A phenylalanine on one of the target's helices lies in the middle of this binding site, flanked by aliphatic side chains, a threonine and an asparagine. The target is an Xre-family transcriptional regulator from Lactococcus lactis subsp. cremoris, or possibly one domain of it, and the binder is a 92-residue minibinder.

Target sequence: MAEDSLKDFQTLGDNELMEIKGGDLSTNIRNERLAIGLTQNQLAEQLQFSKQAVYNWEKGKCEPNIETLKALATFFNISVNKLIR

Starting binder: LSVVQTRRIGLNALASLIKRAKKEEKKGNKELALKIYRVGLRYARRMRENIIESGDKSPPMKRILKKAKEFIKFFEKAVARMEKEVEEDRNN

Folding the sequences together gives this model.
Amino acid sequence: MAEDSLKDFQTLGDNELMEIKGGDLSTNIRNERLAIGLTQNQLAEQLQFSKQAVYNWEKGKCEPNIETLKALATFFNISVNKLIR
Amino acid sequence: LSVVQTRRIGLNALASLIKRAKKEEKKGNKELALKIYRVGLRYARRMRENIIESGDKSPPMKRILKKAKEFIKFFEKAVARMEKEVEEDRNN
Repeated sequence: MAEDSLKDFQTLGDNELMEIKGGDLSTNIRNERLAIGLTQNQLAEQLQFSKQAVYNWEKGKCEPNIETLKALATFFNISVNKLIR
Repeated sequence: LSVVQTRRIGLNALASLIKRAKKEEKKGNKELALKIYRVGLRYARRMRENIIESGDKSPPMKRILKKAKEFIKFFEKAVARMEKEVEEDRNN
């Protein structure tokens, strides 16, 4: 009971960080790619990423660096905040 | 990649969507072609909006914005035509 109250106060900052690492980023990358009809290989080729990197991002195994996040957001025509949320 | 280079890749993606939609039309897949044209319209409109919101008025970005507006006009006409064709097929 008391632990839940403490978690709420810390969660505001932690939620933003966890969402960068969490499934929302990997899901958003996959959904935006699919929305424009690209395979993982096609996305990798067009934006000069490795095919393995795109696969790993969409599986949540690793995160793109900030420069790559900006490029993805620009290509998908959305804000970085929307991409990581 | 620079923002300008990334936007040019996006314009190429729009051109590819047109080719894919026209291919599906030739196959008689009108509902799929309509879906592809709608995807292209949304993407081109988002590109226009993001370029405008960026405030980037450099000559290369102005040229990209002009092309995005041309794509929007094409996709608006294509969507309207395909909506009528799909609706006519359902009424017959």

All structures and outcomes here are computed predictions, and none has been tested by experiment.

At the start, the binder's first helix lies across target L47, T74 and F75, while its second meets target E32, I36 and N77. Each candidate is made from the parent sequence, meaning the best design so far, and its changes carry forward only if it improves on that parent.

## Candidate 1: T6W+I9L

With T6W+I9L, the modelled complex seems much more loosely bound. In the parent sequence, binder T6 rests on target T74 and F75, and binder I9, a turn along the first helix, rests on target Q46, L47 and F75. The candidate has no reliable placement on the target. Tryptophan may crowd this patch, but its effect cannot be separated from the leucine's.

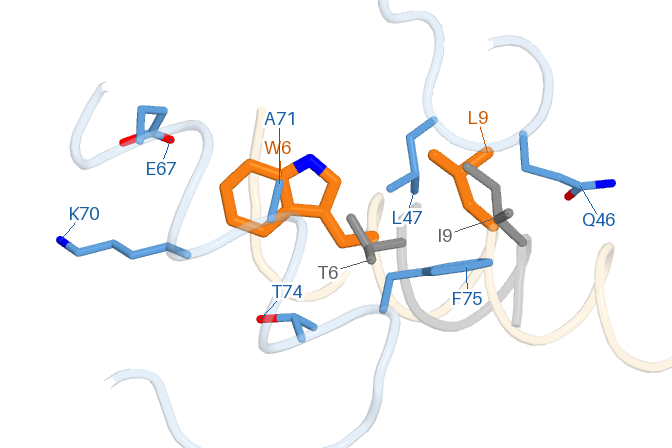
T6W+I9L near target Q46, L47, T74 and F75, with old side chains in gray, new ones in orange and target residues in blue. Dashes in these pictures mark polar contacts in a single prediction; only those that persist from model to model count as bonds in the text.

## Candidate 2: R7H+R42P

R7H+R42P is predicted to be a large impairment. Binder R7 hydrogen-bonds to target N77 and the backbone of T74, whereas binder R42 only grazes target A35. The new contacts are too uncertain to describe. Either change could be responsible, since histidine lacks arginine's reach and proline tends to break a helix.

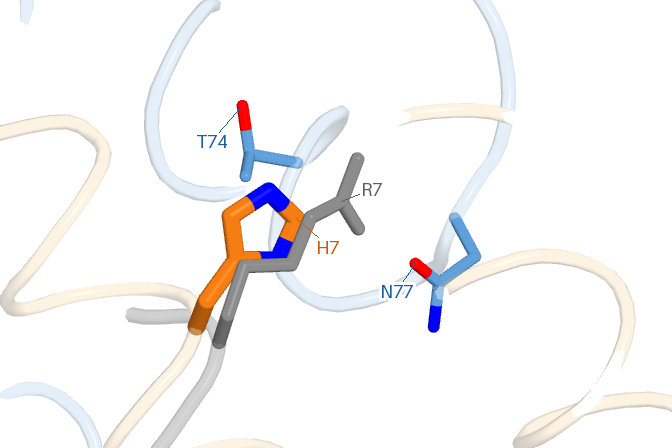
R7H beside target T74 and N77.

## Candidate 3: L1I+G10W

L1I+G10W is expected to make the binder far less potent at binding than the parent sequence. Binder L1, in the N-terminal loop, leans on target L47, and binder G10, in the first helix, just brushes target F75. No dependable binding arrangement emerges. Adding an indole is the more drastic change, though this pair alone cannot assign blame.

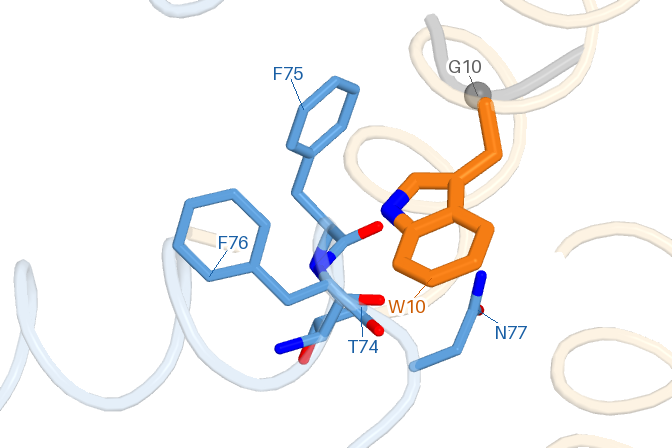
G10W beside target T74, F75, F76 and N77.

## Candidate 4: R7P+L17M+R20Q

With R7P+L17M+R20Q, the predicted complex appears far looser, and its geometry is uncertain. Proline removes the side chain that bonds to target T74 and N77 and may distort the first helix. Further along, binder L17 hardly meets target I36, while binder R20 makes a hydrogen bond to the target G37 backbone that glutamine might not reach.

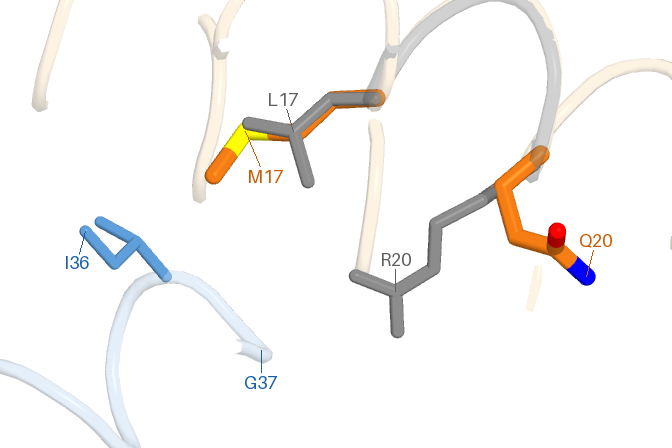
L17M+R20Q near target I36 and G37.

## Candidate 5: G10W

For G10W alone, the prediction is a severe impairment. The glycine's faint contact with target F75 gives way to a binder that cannot be placed with confidence. Tryptophan here is therefore enough to do the damage seen in candidate 3. Probably the helix passes too close to the target to admit a large side chain, so a residue with little contact need not have room to grow.

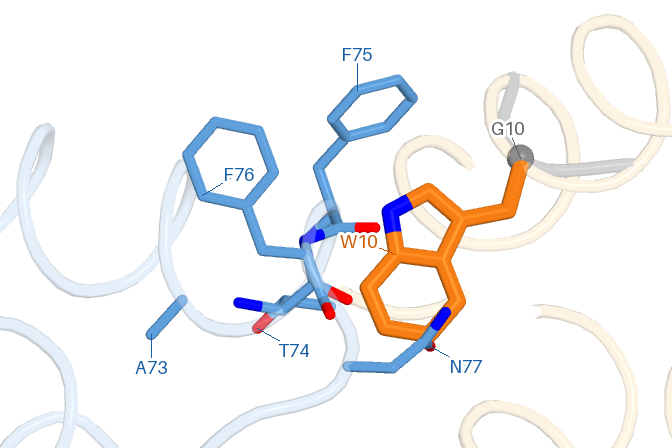
G10W with the target stretch from A73 to N77.

## Candidate 6: R7K+I9F+G10V

R7K+I9F+G10V may render the binder much less potent, according to the prediction, which finds no settled pose. Lysine keeps the charge of binder R7 but lacks the guanidinium group suited to bridging target T74 and N77. The other changes both add bulk beside target F75, so lost bonds and crowding are each plausible.

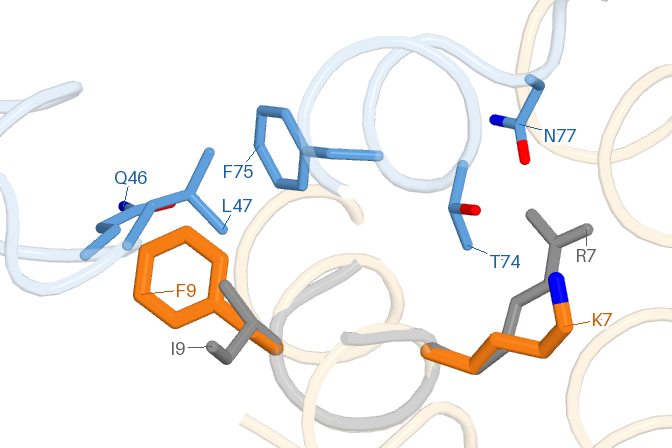
R7K+I9F among target Q46, L47, T74, F75 and N77.

## Candidate 7: I9T+R20S+Y43T

With I9T+R20S+Y43T, the computed complex looks much more weakly held. Binder Y43, on the second helix, lies against target I36 and N77 and hydrogen-bonds to the backbone of F75, a span threonine is unlikely to cover. The other changes put a hydroxyl by target L47 and shorten the side chain reaching target G37. No trustworthy structure shows which matters most.

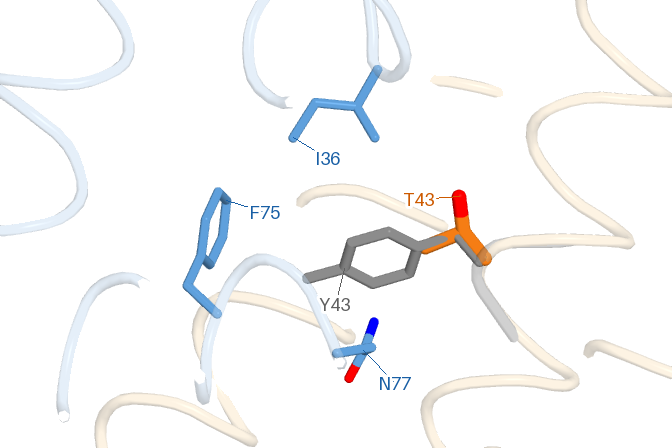
Y43T beside target I36, F75 and N77.

## Candidate 8: T6E+Y43E

T6E+Y43E is a probable major setback for predicted binding. Binder T6 and Y43 both adjoin target F75, and with glutamates in their place the binder finds no clear seat. A likely reason is the cost of burying carboxylates against nonpolar side chains and backbone carbonyls.

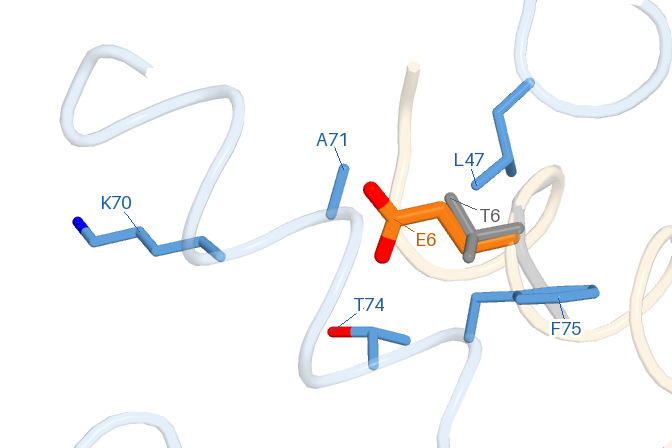
T6E near target L47, A71, T74 and F75.

## Candidate 9: T6V

T6V is predicted to make the binder more potent at binding than the parent sequence. Binder V6 keeps the contacts with target T74 and F75 and adds target A71. Valine has nearly the shape of threonine, with a methyl in place of the hydroxyl, so it probably suits this largely nonpolar patch without needing more room. T6V joins the parent sequence.

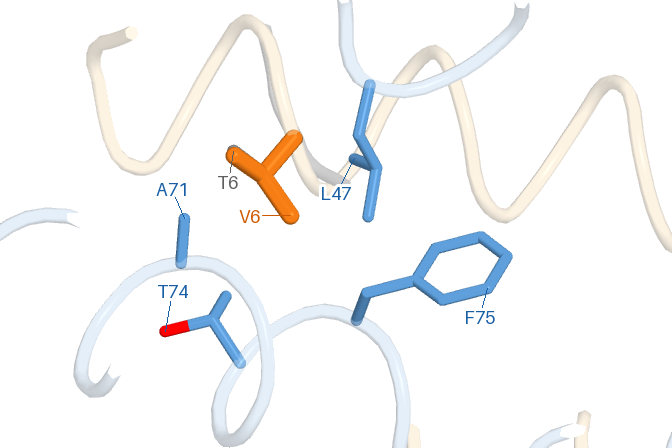
T6V among target L47, A71, T74 and F75.

## Candidate 10: R20N

With R20N, the modelled partners seem far more loosely bound. The hydrogen bond to the target G37 backbone disappears, and binder N20 touches target M1 instead. Elsewhere, binder V6 trades target A71 for L47, and binder A13 leaves target F75. Arginine's long reach may help hold the whole first helix in position.

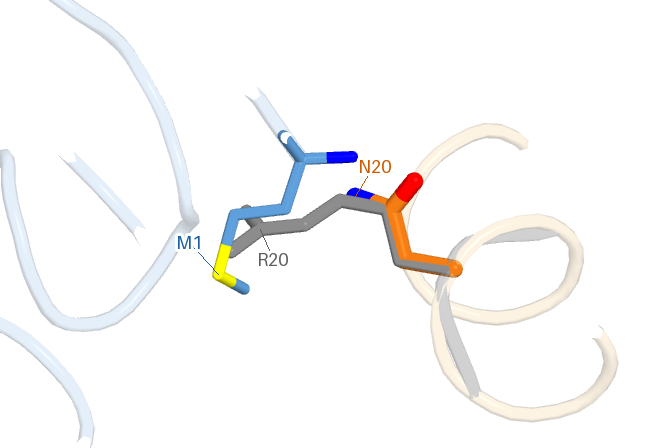
R20N with target M1.

## Candidate 11: L1V+Y43I

The computed verdict on L1V+Y43I is a large impairment, with no credible docked structure. Valine shortens the binder residue that meets target L47. Isoleucine remains hydrophobic but has neither tyrosine's flat ring nor its hydroxyl for the target F75 backbone. Hydrophobicity alone may be insufficient at binder position 43, although that change is not isolated.

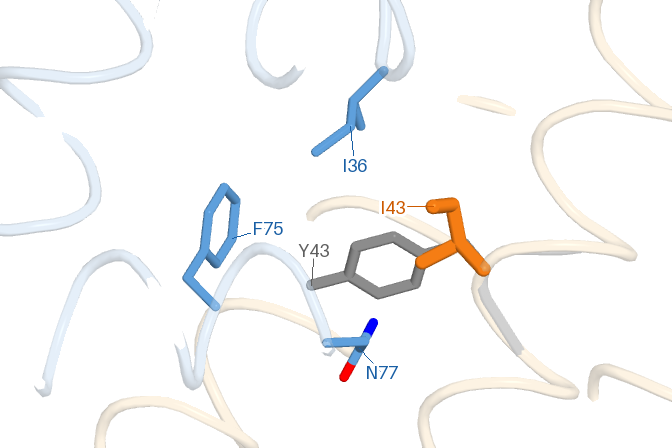
Y43I beside target I36, F75 and N77.

## Candidate 12: R42W+M47S

R42W+M47S is expected to leave the binder much less able to bind. These second-helix residues only skim the target, R42 at A35 and M47 at N77. The candidate's placement is unreliable, and such light contacts do not explain so large a loss.

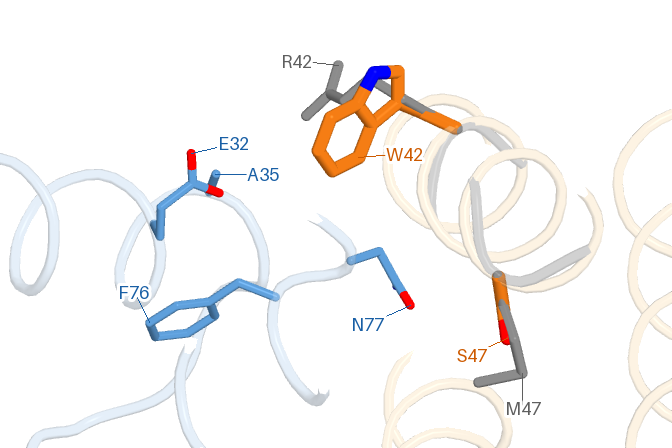
R42W+M47S near target E32, A35, F76 and N77.

## Candidate 13: R42Q+Y43S

With R42Q+Y43S, the complex is predicted to be far less tightly bound, and no well-defined interface remains. Binder R42 has little contact to lose, while serine is probably too short to replace Y43 against target I36, F75 and N77. Every replacement of this tyrosine so far fares badly, but always alongside other changes.

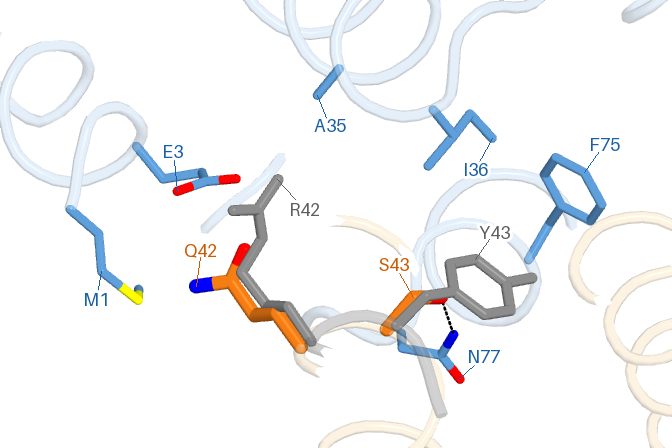
R42Q+Y43S near target A35, I36, F75 and N77.

## Candidate 14: L1Y+V6Y+N50L

L1Y+V6Y+N50L brings a steep drop in predicted binding. Binder Y1 keeps target L47 and gains packing and a hydrogen bond with Q48. Binder Y6 gains target L47 but loses F75, and binder L50 touches target N77 without the former hydrogen bond. Binder R7 and A13 also lose their packing against target T74 and F75, respectively. The larger rings may lever the first helix away from the middle of the site.

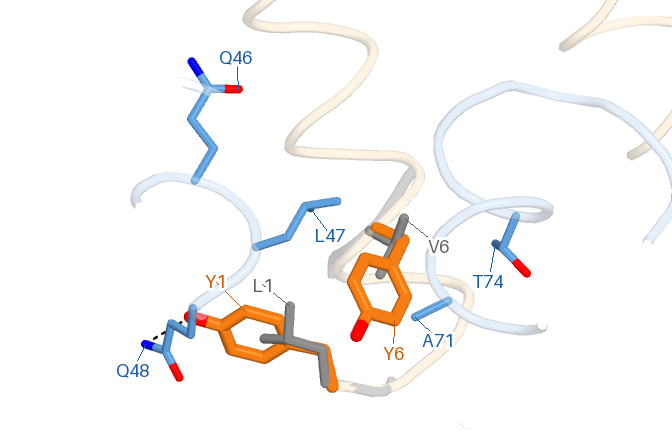
L1Y+V6Y near target L47, Q48, A71 and T74.

## Candidate 15: L1M+I9A

L1M+I9A may render the binder more potent, as modelled against the parent sequence. Flexible binder M1 reaches target Q48 as well as L47. Binder A9 keeps target Q46 and F75 but gives up L47, which binder V6 now touches. A small, helix-favoring alanine may let the helix settle more comfortably, though either change could supply the gain. Both carry forward.

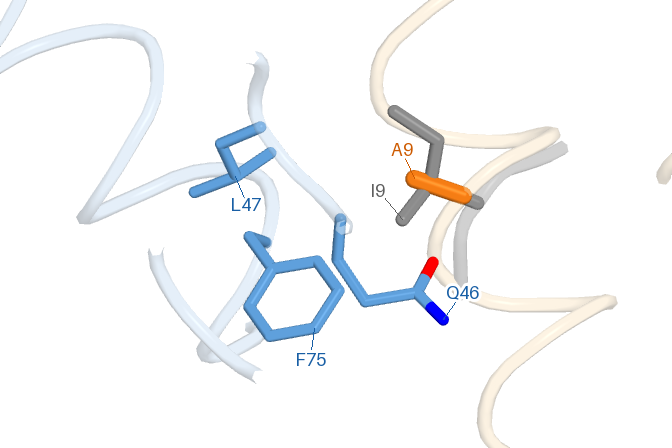
I9A beside target Q46, L47 and F75.

## Candidate 16: V3E+A13F+N50S

With V3E+A13F+N50S, the computed complex seems more tightly bound. Where binder A13 meets only target F75, F13 also covers target I36 and L38. Binder E3, like the valine, scarcely reaches target T74, and binder S50 stays against target N77 without asparagine's hydrogen bond. Extra hydrophobic burial by the ring is a plausible cause, but it is not tested alone. All three changes enter the parent sequence.

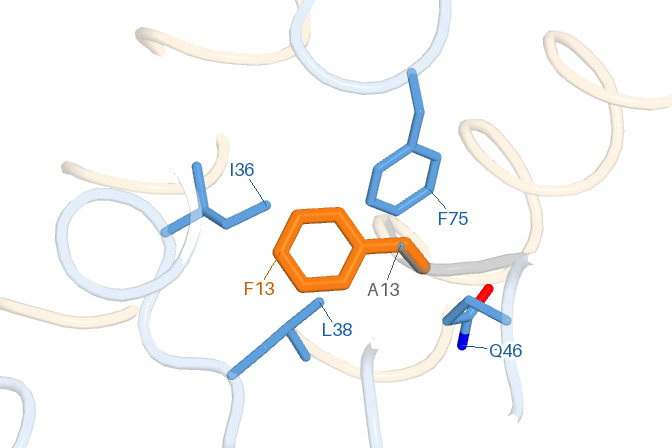
A13F among target I36, L38, Q46 and F75.

## Candidate 17: L32I

L32I is a probable wash for predicted binding. Binder L32, on the second helix, lies against target L6 and F9, whereas isoleucine makes no consistent contact, and binder M1 also loses target Q48. These peripheral contacts apparently contribute little. The parent sequence keeps leucine.

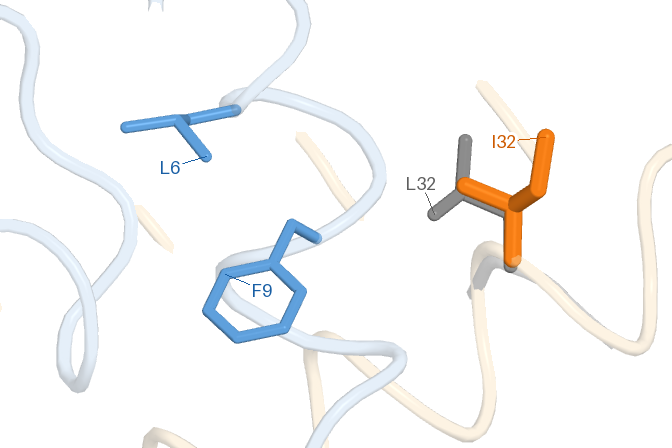
L32I near target L6 and F9.

## Candidate 18: E3N

E3N is expected to leave the binder about as potent as the parent sequence. Either side chain only brushes target T74, and the contact between binder M1 and target Q48 again drops out. A negative charge seems unnecessary at this edge of the first helix. The parent sequence keeps glutamate.

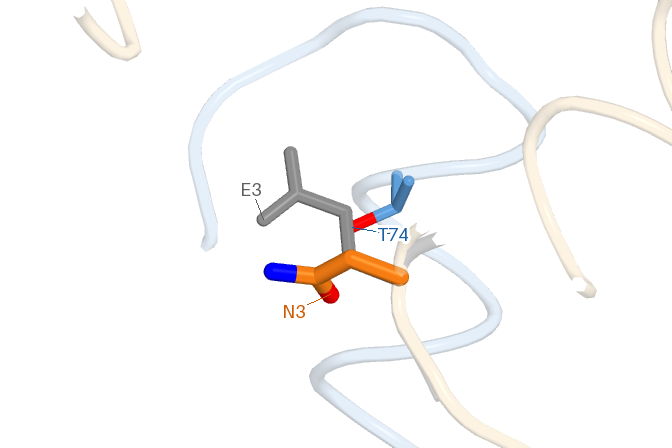
E3N beside target T74.

## Candidate 19: F13H

With F13H, the modelled complex seems about as tightly bound. Binder H13 preserves the packing against target I36, L38 and F75 and adds a hydrogen bond to the backbone of target I36. That bond may offset the cost of burying a more polar ring. Phenylalanine stays.

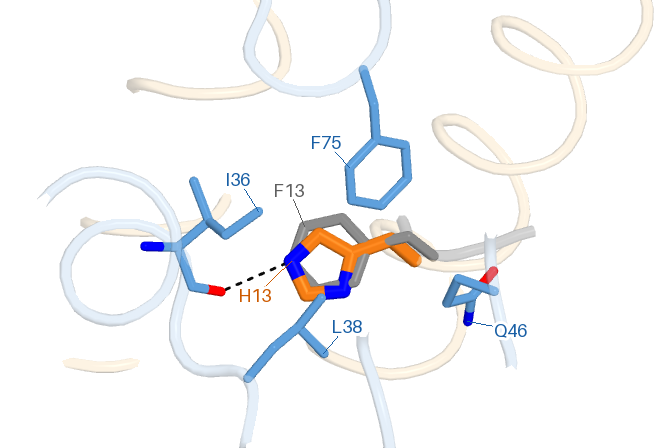
F13H among target I36, L38, Q46 and F75.

## What the predictions favor

The best design is candidate 16, which carries L1M+V3E+T6V+I9A+A13F+N50S. It is predicted to bind far better than the starting binder, with a confidently modelled interface.

Final binder: MSEVQVRRAGLNFLASLIKRAKKEEKKGNKELALKIYRVGLRYARRMRESIIESGDKSPPMKRILKKAKEFIKFFEKAVARMEKEVEEDRNN

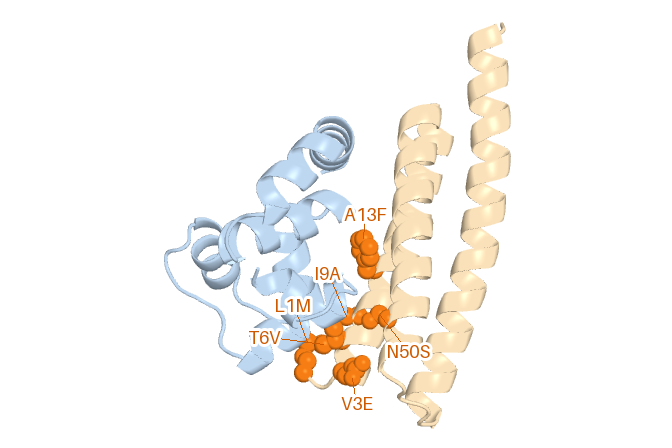
The final complex, with the target in pale blue, the binder in pale orange and the side chains that differ from the start as orange spheres.

The predictions favor a close nonpolar fit around target F75. On the binder's first helix, that means compact valine at position 6, the only gain traced to a single change, with small residues at 9 and 10. Position 13 has room for a ring, either phenylalanine or histidine, extending toward target I36 and L38. Methionine at binder position 1 covers target L47.

Polar contacts frame this patch. Binder R7 bonds to target T74 and N77, binder R20 reaches the target G37 backbone, and binder Y43 combines packing with a hydrogen bond to the target F75 backbone. All three appear worth keeping, though only R20 is tested alone. Binder R46 forms a salt bridge with target E32, and binder K35, I36 and V39 gather around target F9, but these positions are never varied. Binder positions 3 and 32 tolerate the modest changes tried.

The predictions argue against tryptophan at binder position 10 and against shortening R20. With less certainty, because the changes come in combinations, they also disfavor large rings or glutamate at position 6, replacement of Y43, and proline within either interface helix.